The target is the UPF0102 protein AAur_2443.

Target sequence: MVVMRAKDLLGRSGEALAADFLENQGMRIVDRNWRCPDGEIDIVAIDGDTLVVAEVKTRKSLDYGHPFEAVDAAKLARLHRLSSSWCRQHQLNAPRRRIDVVSVIDNGVVEPQLEHLRGVC

Starting nanobody, numbered sequentially along the chain, as is the target: QVQLVETGGGLVQPGGSLRLSCAASGFTFSKHSMGWARQVPGKGLEWVSYIFRSGEILYQDSVKGRFTISRDNAKSTVYLQMNSLKPEDTAVYYCATLQLGSSGDRASFSWGQGTQVTVSS

Modelled complex:
Amino acid sequence: MVVMRAKDLLGRSGEALAADFLENQGMRIVDRNWRCPDGEIDIVAIDGDTLVVAEVKTRKSLDYGHPFEAVDAAKLARLHRLSSSWCRQHQLNAPRRRIDVVSVIDNGVVEPQLEHLRGVC
Amino acid sequence: QVQLVETGGGLVQPGGSLRLSCAASGFTFSKHSMGWARQVPGKGLEWVSYIFRSGEILYQDSVKGRFTISRDNAKSTVYLQMNSLKPEDTAVYYCATLQLGSSGDRASFSWGQGTQVTVSS
Repeated sequence: MVVMRAKDLLGRSGEALAADFLENQGMRIVDRNWRCPDGEIDIVAIDGDTLVVAEVKTRKSLDYGHPFEAVDAAKLARLHRLSSSWCRQHQLNAPRRRIDVVSVIDNGVVEPQLEHLRGVC
Repeated sequence: QVQLVETGGGLVQPGGSLRLSCAASGFTFSKHSMGWARQVPGKGLEWVSYIFRSGEILYQDSVKGRFTISRDNAKSTVYLQMNSLKPEDTAVYYCATLQLGSSGDRASFSWGQGTQVTVSS
């Protein structure tokens, strides 16, 4: 059983753990922590022929007992705009695109778990 | 089968040094992040240090400047060099690596059996 100081470790380790997790699933990470004036993308990856924008969320165990929290419509719209901006900046035509969520779950006394929800939109 | 075997623990005086080793097998070592956690008597497990596939390294504040994590991919081994040891460093030290679950949409850590470090006069 792992007791982690979740805020310190998950705050610094969550995105890197998520990237490891996605790579272990066979995706290729092409960008991390990308920023532009309109916002930021946590992870950009390639999954076969699909460009994936992955949002990384850190969650406590209490939140884990509810249905998986969906990214709200305003955030989804922003992520779609950011994916287009990323593609323009990299001169990439990506006709197939997907938004994924990776949850890093920490309840303070149980080892951290990672969950991947594909295609939230 | 994933196996992680820690060695190098022992009894040491305050101010002394130890080097822990963790020999890994059953997975592609160079493609996985590695870490050290410790079970302090009367408390739960806490993360000590973590090294990501990218080479990024994290340390718990209480060990920064005293402990150094490193890895040797050719030997499938991760190390923890512990200098300036203090009585509060007394713990069982565990090696860990993040592994995909059978479904591939979840991940959790695999753990070694641990090695005892005792810092006492």

All structures here are computed rather than measured, so every effect on binding is a prediction.

## Trial 1

What does H32Y + A107G do to the starting nanobody?

Result: The pair is predicted to impair binding and is not kept. In the parent sequence, CDR1 residue H32 only grazes target N24, while A107 in CDR3 rests against target F21 and forms a backbone hydrogen bond with target L114. Glycine removes a methyl group and loosens the backbone, which may matter here, but the variant has no reliable pose to confirm it.

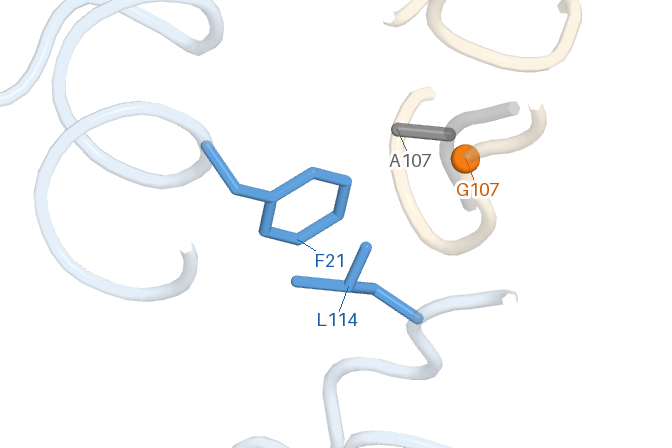
A107G beside target F21 and L114, with the old side chain in gray, the new one in orange and target residues in blue. Throughout, dashed lines are the polar contacts of just the one model drawn; a bond that most other predictions lack is treated as absent in the text.

## Trial 2

How does F52M + L100T fare?

Result: This variant is predicted to bind much more weakly, and the parent sequence stays. F52 in CDR2 lies across target S13, A16 and L17, and L100 in CDR3 meets target F21, N24 and Q25. Trading a ring for a flexible chain and leucine for a small polar residue could erode both helical contacts, although the new pose is uncertain.

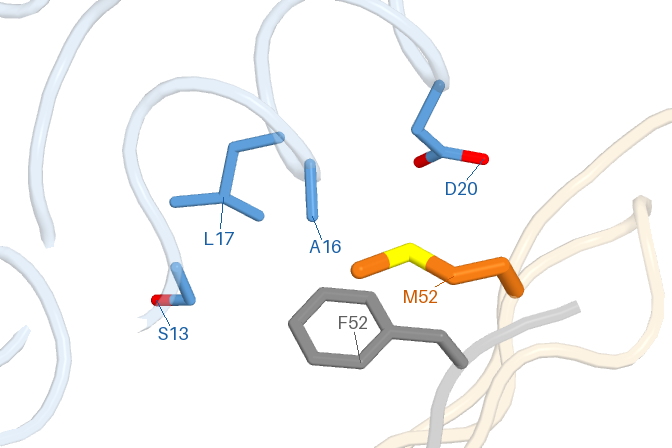
F52M with target S13, A16, L17 and D20.

## Trial 3

What follows from E56I + S108K?

Result: The changes are predicted to impair binding greatly and are dropped. E56 in CDR2 just brushes target A16 and R32, and S108 in CDR3 is similarly marginal at target P112. Such light contacts do not explain the loss, and the variant cannot be placed with confidence.

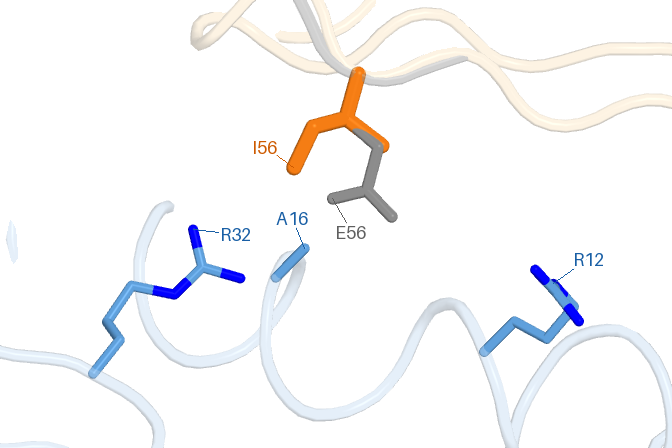
E56I laid onto the parent's pose, near target R12, A16 and R32.

## Trial 4

What happens with G104Y + S108T, both in CDR3?

Result: The nanobody is predicted to bind more weakly, so neither change is kept. G104 hardly reaches target F21 and Q25, and S108 hardly reaches target P112. A bulky ring or a branched side chain might reshape the loop, but no dependable pose emerges to show a cause.

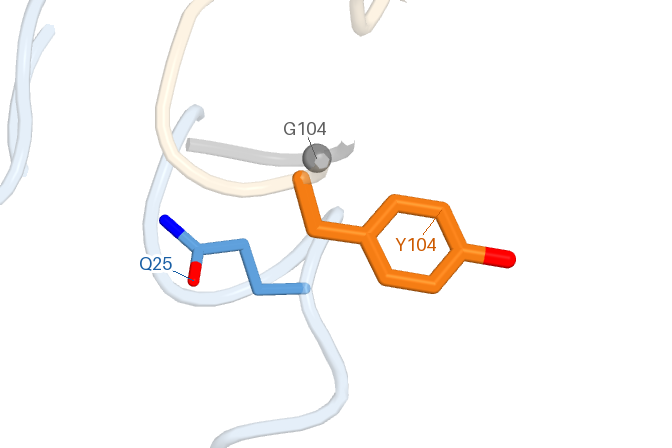
G104Y near target Q25.

## Trial 5

How does CDR3 respond to L100S + F109I?

Result: Together they are predicted to impair binding severely and are discarded. The parent's L100 covers target F21, N24 and Q25, and its F109 sits against target P112. Both replacements offer less nonpolar surface, a plausible cost, though the modeled arrangement is too doubtful to single out either.

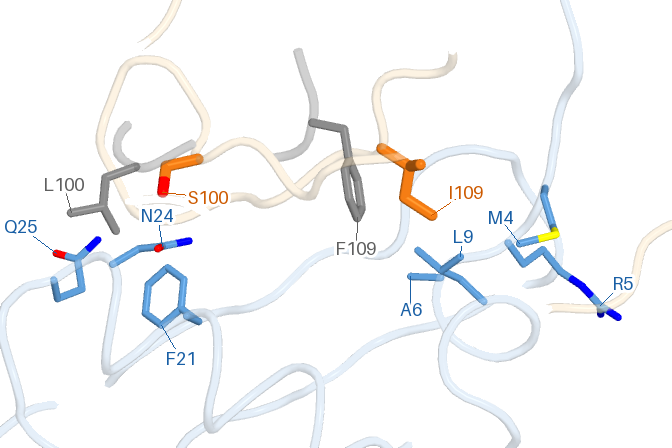
L100S + F109I with target M4, R5, A6, L9, F21, N24 and Q25.

## Trial 6

What is the effect of R53Y + L98P?

Result: This pair is predicted to impair binding, leaving the parent sequence in place. R53 in CDR2 forms a salt bridge with target E23, and L98 in CDR3 leans on target L114. Tyrosine cannot make that bridge, and proline restricts the backbone at the base of CDR3. With no trustworthy pose, their separate effects are unknown.

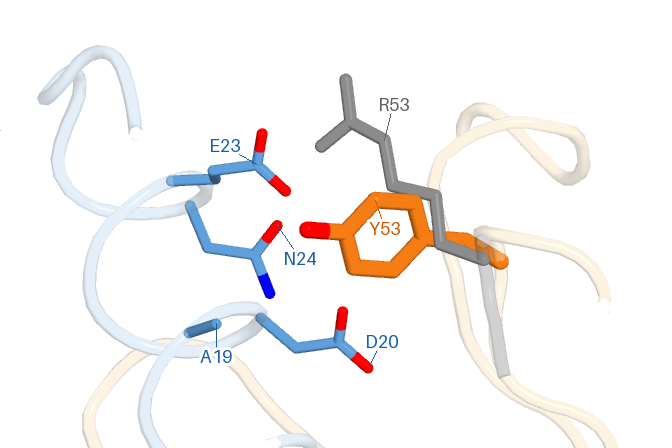
R53Y laid onto the parent's pose, beside target A19, D20, E23 and N24.

## Trial 7

What comes of R53T + D105L?

Result: The variant is predicted to bind more tightly and becomes the parent sequence. Position 53 gives up its salt bridge with target E23, but threonine hydrogen-bonds to that residue, nestles against target D20 and bonds to it through both side chain and backbone. In CDR3, L105 keeps aspartate's backbone hydrogen bond with target H116 and adds packing against target H116 and R118. Binder R106 loses a hydrogen bond to target Y64. The closer fit at either changed site could account for the gain.

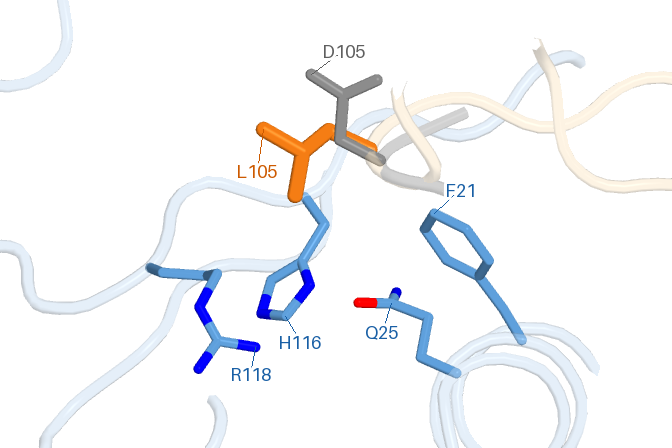
D105L with target F21, Q25, H116 and R118.

## Trial 8

What does G104Q do by itself?

Result: It is predicted to improve binding and is carried forward. Glycine only skims target F21 and Q25, whereas Q104 makes a backbone hydrogen bond to target Q25. Because the bond comes from the main chain, glutamine may help by settling the loop into a suitable shape.

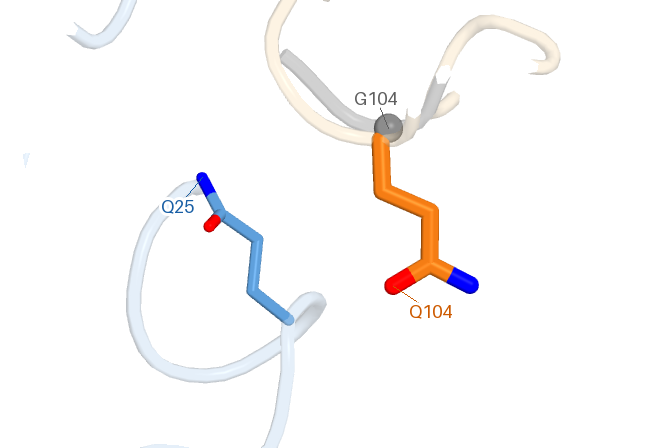
G104Q near target Q25.

## Trial 9

How does L105N compare with the parent sequence?

Result: Predicted binding is about the same, and leucine stays. Asparagine preserves the backbone hydrogen bond with target H116 but gives up the packing on target H116 and R118. Binder Q60 also leaves target M4, and binder Q104 loses its bond to target Q25. Leucine's packing therefore appears dispensable, and the backbone pairing may be what counts at 105.

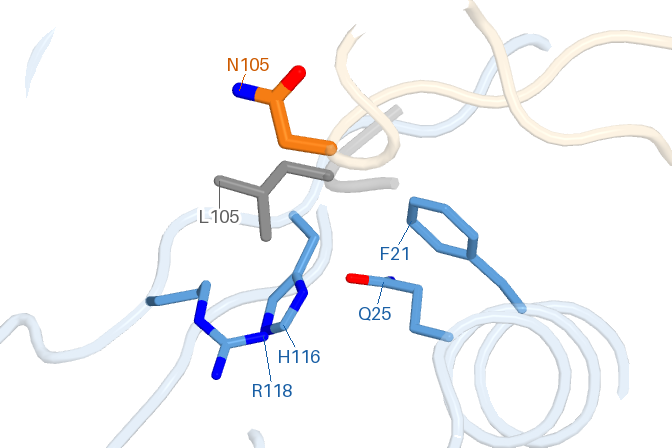
L105N with target F21, Q25, H116 and R118.

## Trial 10

What happens with L98F?

Result: This single change is predicted to impair binding sharply and is rejected. L98 now touches both target L17, on a helix, and target L114, on a strand. Phenylalanine is also hydrophobic, so its larger, rigid shape is the likely problem, though there is no confident structure to show a clash.

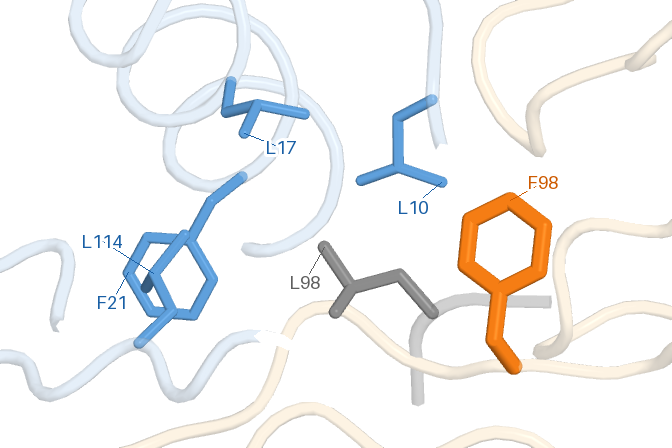
L98F among target L10, L17, F21 and L114.

## Trial 11

How does L58W + L100Y fare?

Result: The design is predicted to bind far more weakly and is set aside. L58 in CDR2 now rests on target L9, while L100 still meets target F21, N24 and Q25. Either aromatic replacement could crowd its site, but the pose is unreliable and neither can be blamed individually.

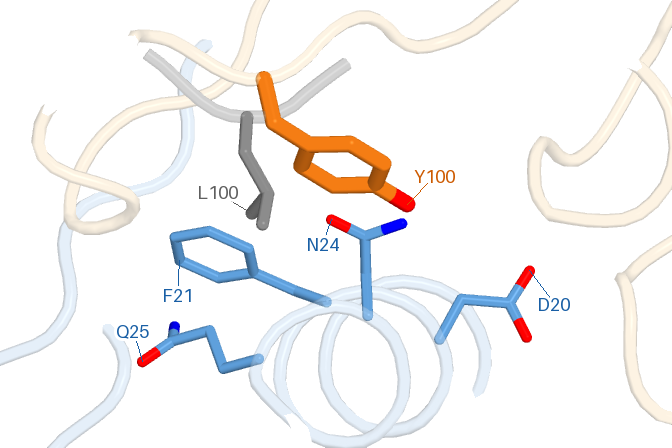
L100Y with target D20, F21, N24 and Q25.

## Trial 12

What is the effect of E56W?

Result: It is predicted to impair binding greatly, so glutamate stays. E56 makes only glancing contact with target A16 and R32, and the variant's placement is uncertain, so contacts offer little explanation. Like isoleucine in trial 3, tryptophan puts a hydrophobic group in place of a negative charge near a target arginine, which may be unfavorable.

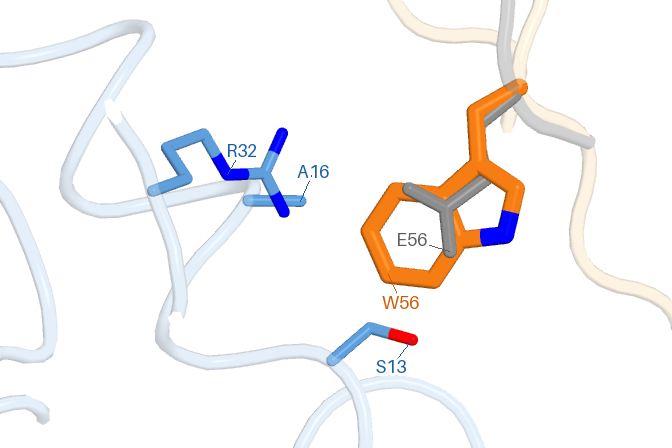
E56W laid onto the parent's pose, near target S13, A16 and R32.

## Trial 13

What follows from T53R + L58Y?

Result: Binding is predicted to be essentially unchanged, and the parent sequence is retained. Arginine loses threonine's side-chain hydrogen bond to target D20 but keeps the backbone bond and packing there, restores the salt bridge with target E23 and hydrogen-bonds to target N24. Y58 extends leucine's contact with target L9 to target D8. Binder Y50 and F52 also reach target L9, while binder Q60 and L98 part from target M4 and L114, respectively. These gains and losses may cancel.

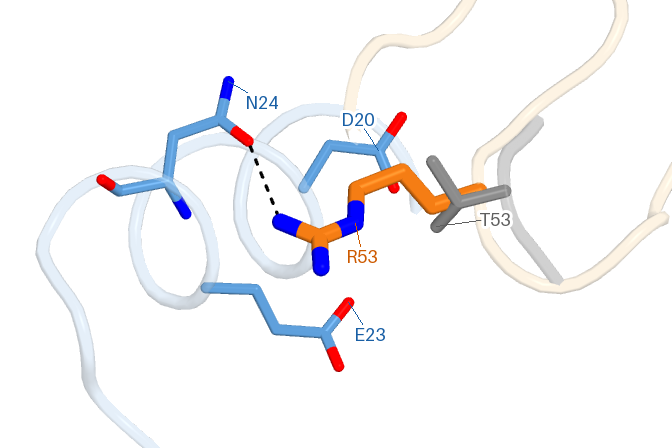
T53R with target D20, E23 and N24.

## Trial 14

What does Y59S do?

Result: It is predicted to leave binding about where it was and is not adopted. Both tyrosine and serine at this CDR2 position are at the very edge of contact with target L9, suggesting that the ring contributes little to the interface.

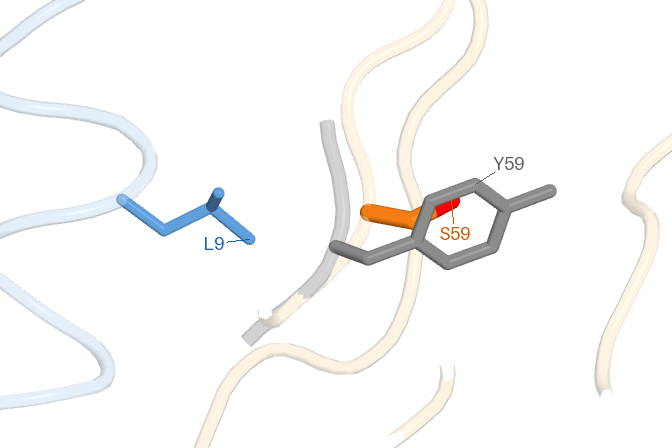
Y59S near target L9.

## Trial 15

What happens with H32Y alone?

Result: The variant is predicted to bind about as well as the parent sequence, which keeps histidine. Tyrosine turns a faint touch on target N24 into real packing, without evident benefit. This points toward A107G as the source of the loss in trial 1, although the parent has changed since then.

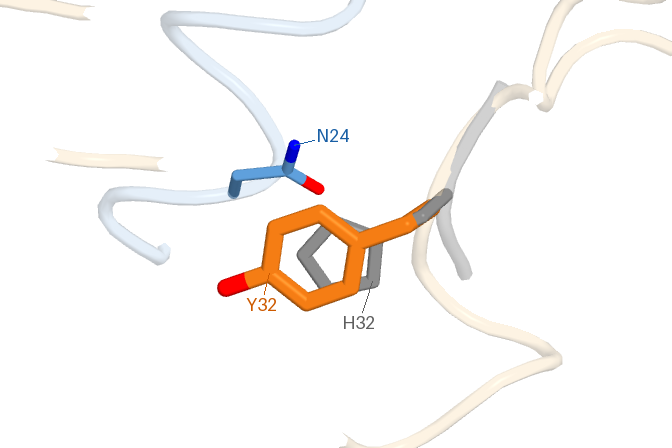
H32Y beside target N24.

## Trial 16

How does T53L compare with the parent sequence?

Result: Leucine is predicted to improve binding and is kept. It loses threonine's side-chain hydrogen bond to target D20, retains the backbone bond and packing there, and extends its packing to target E23. Binder E46 gains contact with target A6, while binder Q60, L98 and Q104 lose their respective contacts with target M4, L114 and Q25. Leucine may suit the carbon portions of the acidic side chains, but arginine also covers them, so contacts only partly explain the advantage.

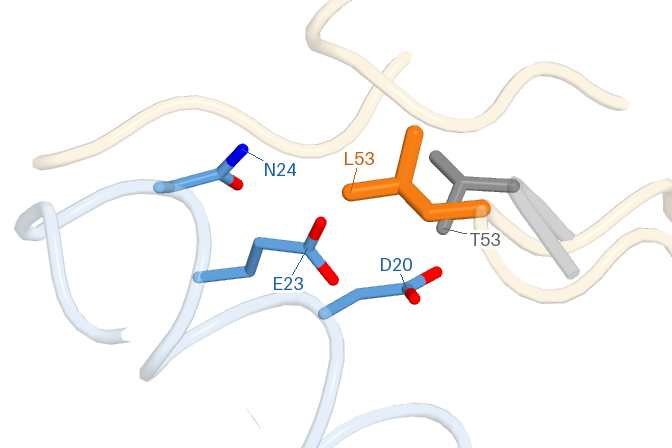
T53L with target D20, E23 and N24.

## The final design

The best design overall carries R53L + G104Q + D105L. It is predicted to bind far more tightly than the starting nanobody, with a confidently modeled interface.

Final sequence: QVQLVETGGGLVQPGGSLRLSCAASGFTFSKHSMGWARQVPGKGLEWVSYIFLSGEILYQDSVKGRFTISRDNAKSTVYLQMNSLKPEDTAVYYCATLQLGSSQLRASFSWGQGTQVTVSS

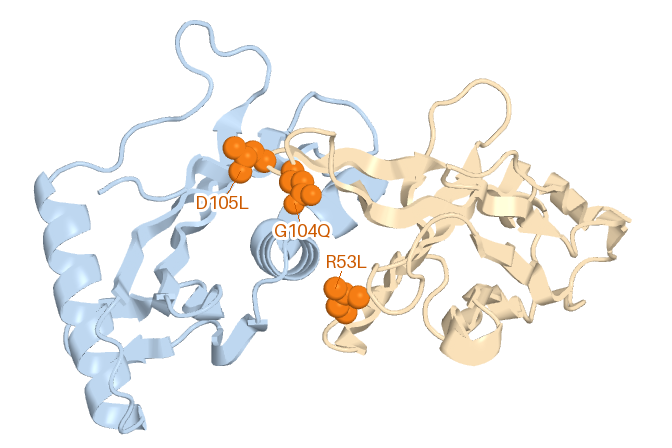
The final complex, with the target in pale blue, the binder in pale orange and side chains that differ from the start as orange spheres.

## What the target wants

The predictions favor nonpolar coverage of the target's helical surface. Binder W47, Y50 and L58 cover the region of target A6, L9 and L10, binder F52 spans target S13 to D20, and binder L98, L100 and A107 gather around target F21. Leucine is the preferred residue tested at 98 and 100, and phenylalanine at 52, although 52 and 100 were changed only in pairs. At 53, leucine is favored despite the acidic neighbors, with its backbone and binder S33 supplying hydrogen bonds to target D20.

Along the target's strand, the models favor backbone pairing from binder 105 and 107 to target H116 and L114, beside a salt bridge from binder R106 to target E115. Position 105 accepts leucine or asparagine, and glutamine is preferred to glycine at 104. The aromatic binder residues F109 and W111 cover the adjoining target loop around E111 and P112.

The clearest things to avoid are phenylalanine at 98 and tryptophan at 56, each predicted to be very costly alone. Paired changes also caution against shrinking or enlarging L100, replacing S108 or F109, and placing glycine at 107. Positions 32 and 59 appear tolerant, and added contacts do not by themselves bring tighter predicted binding.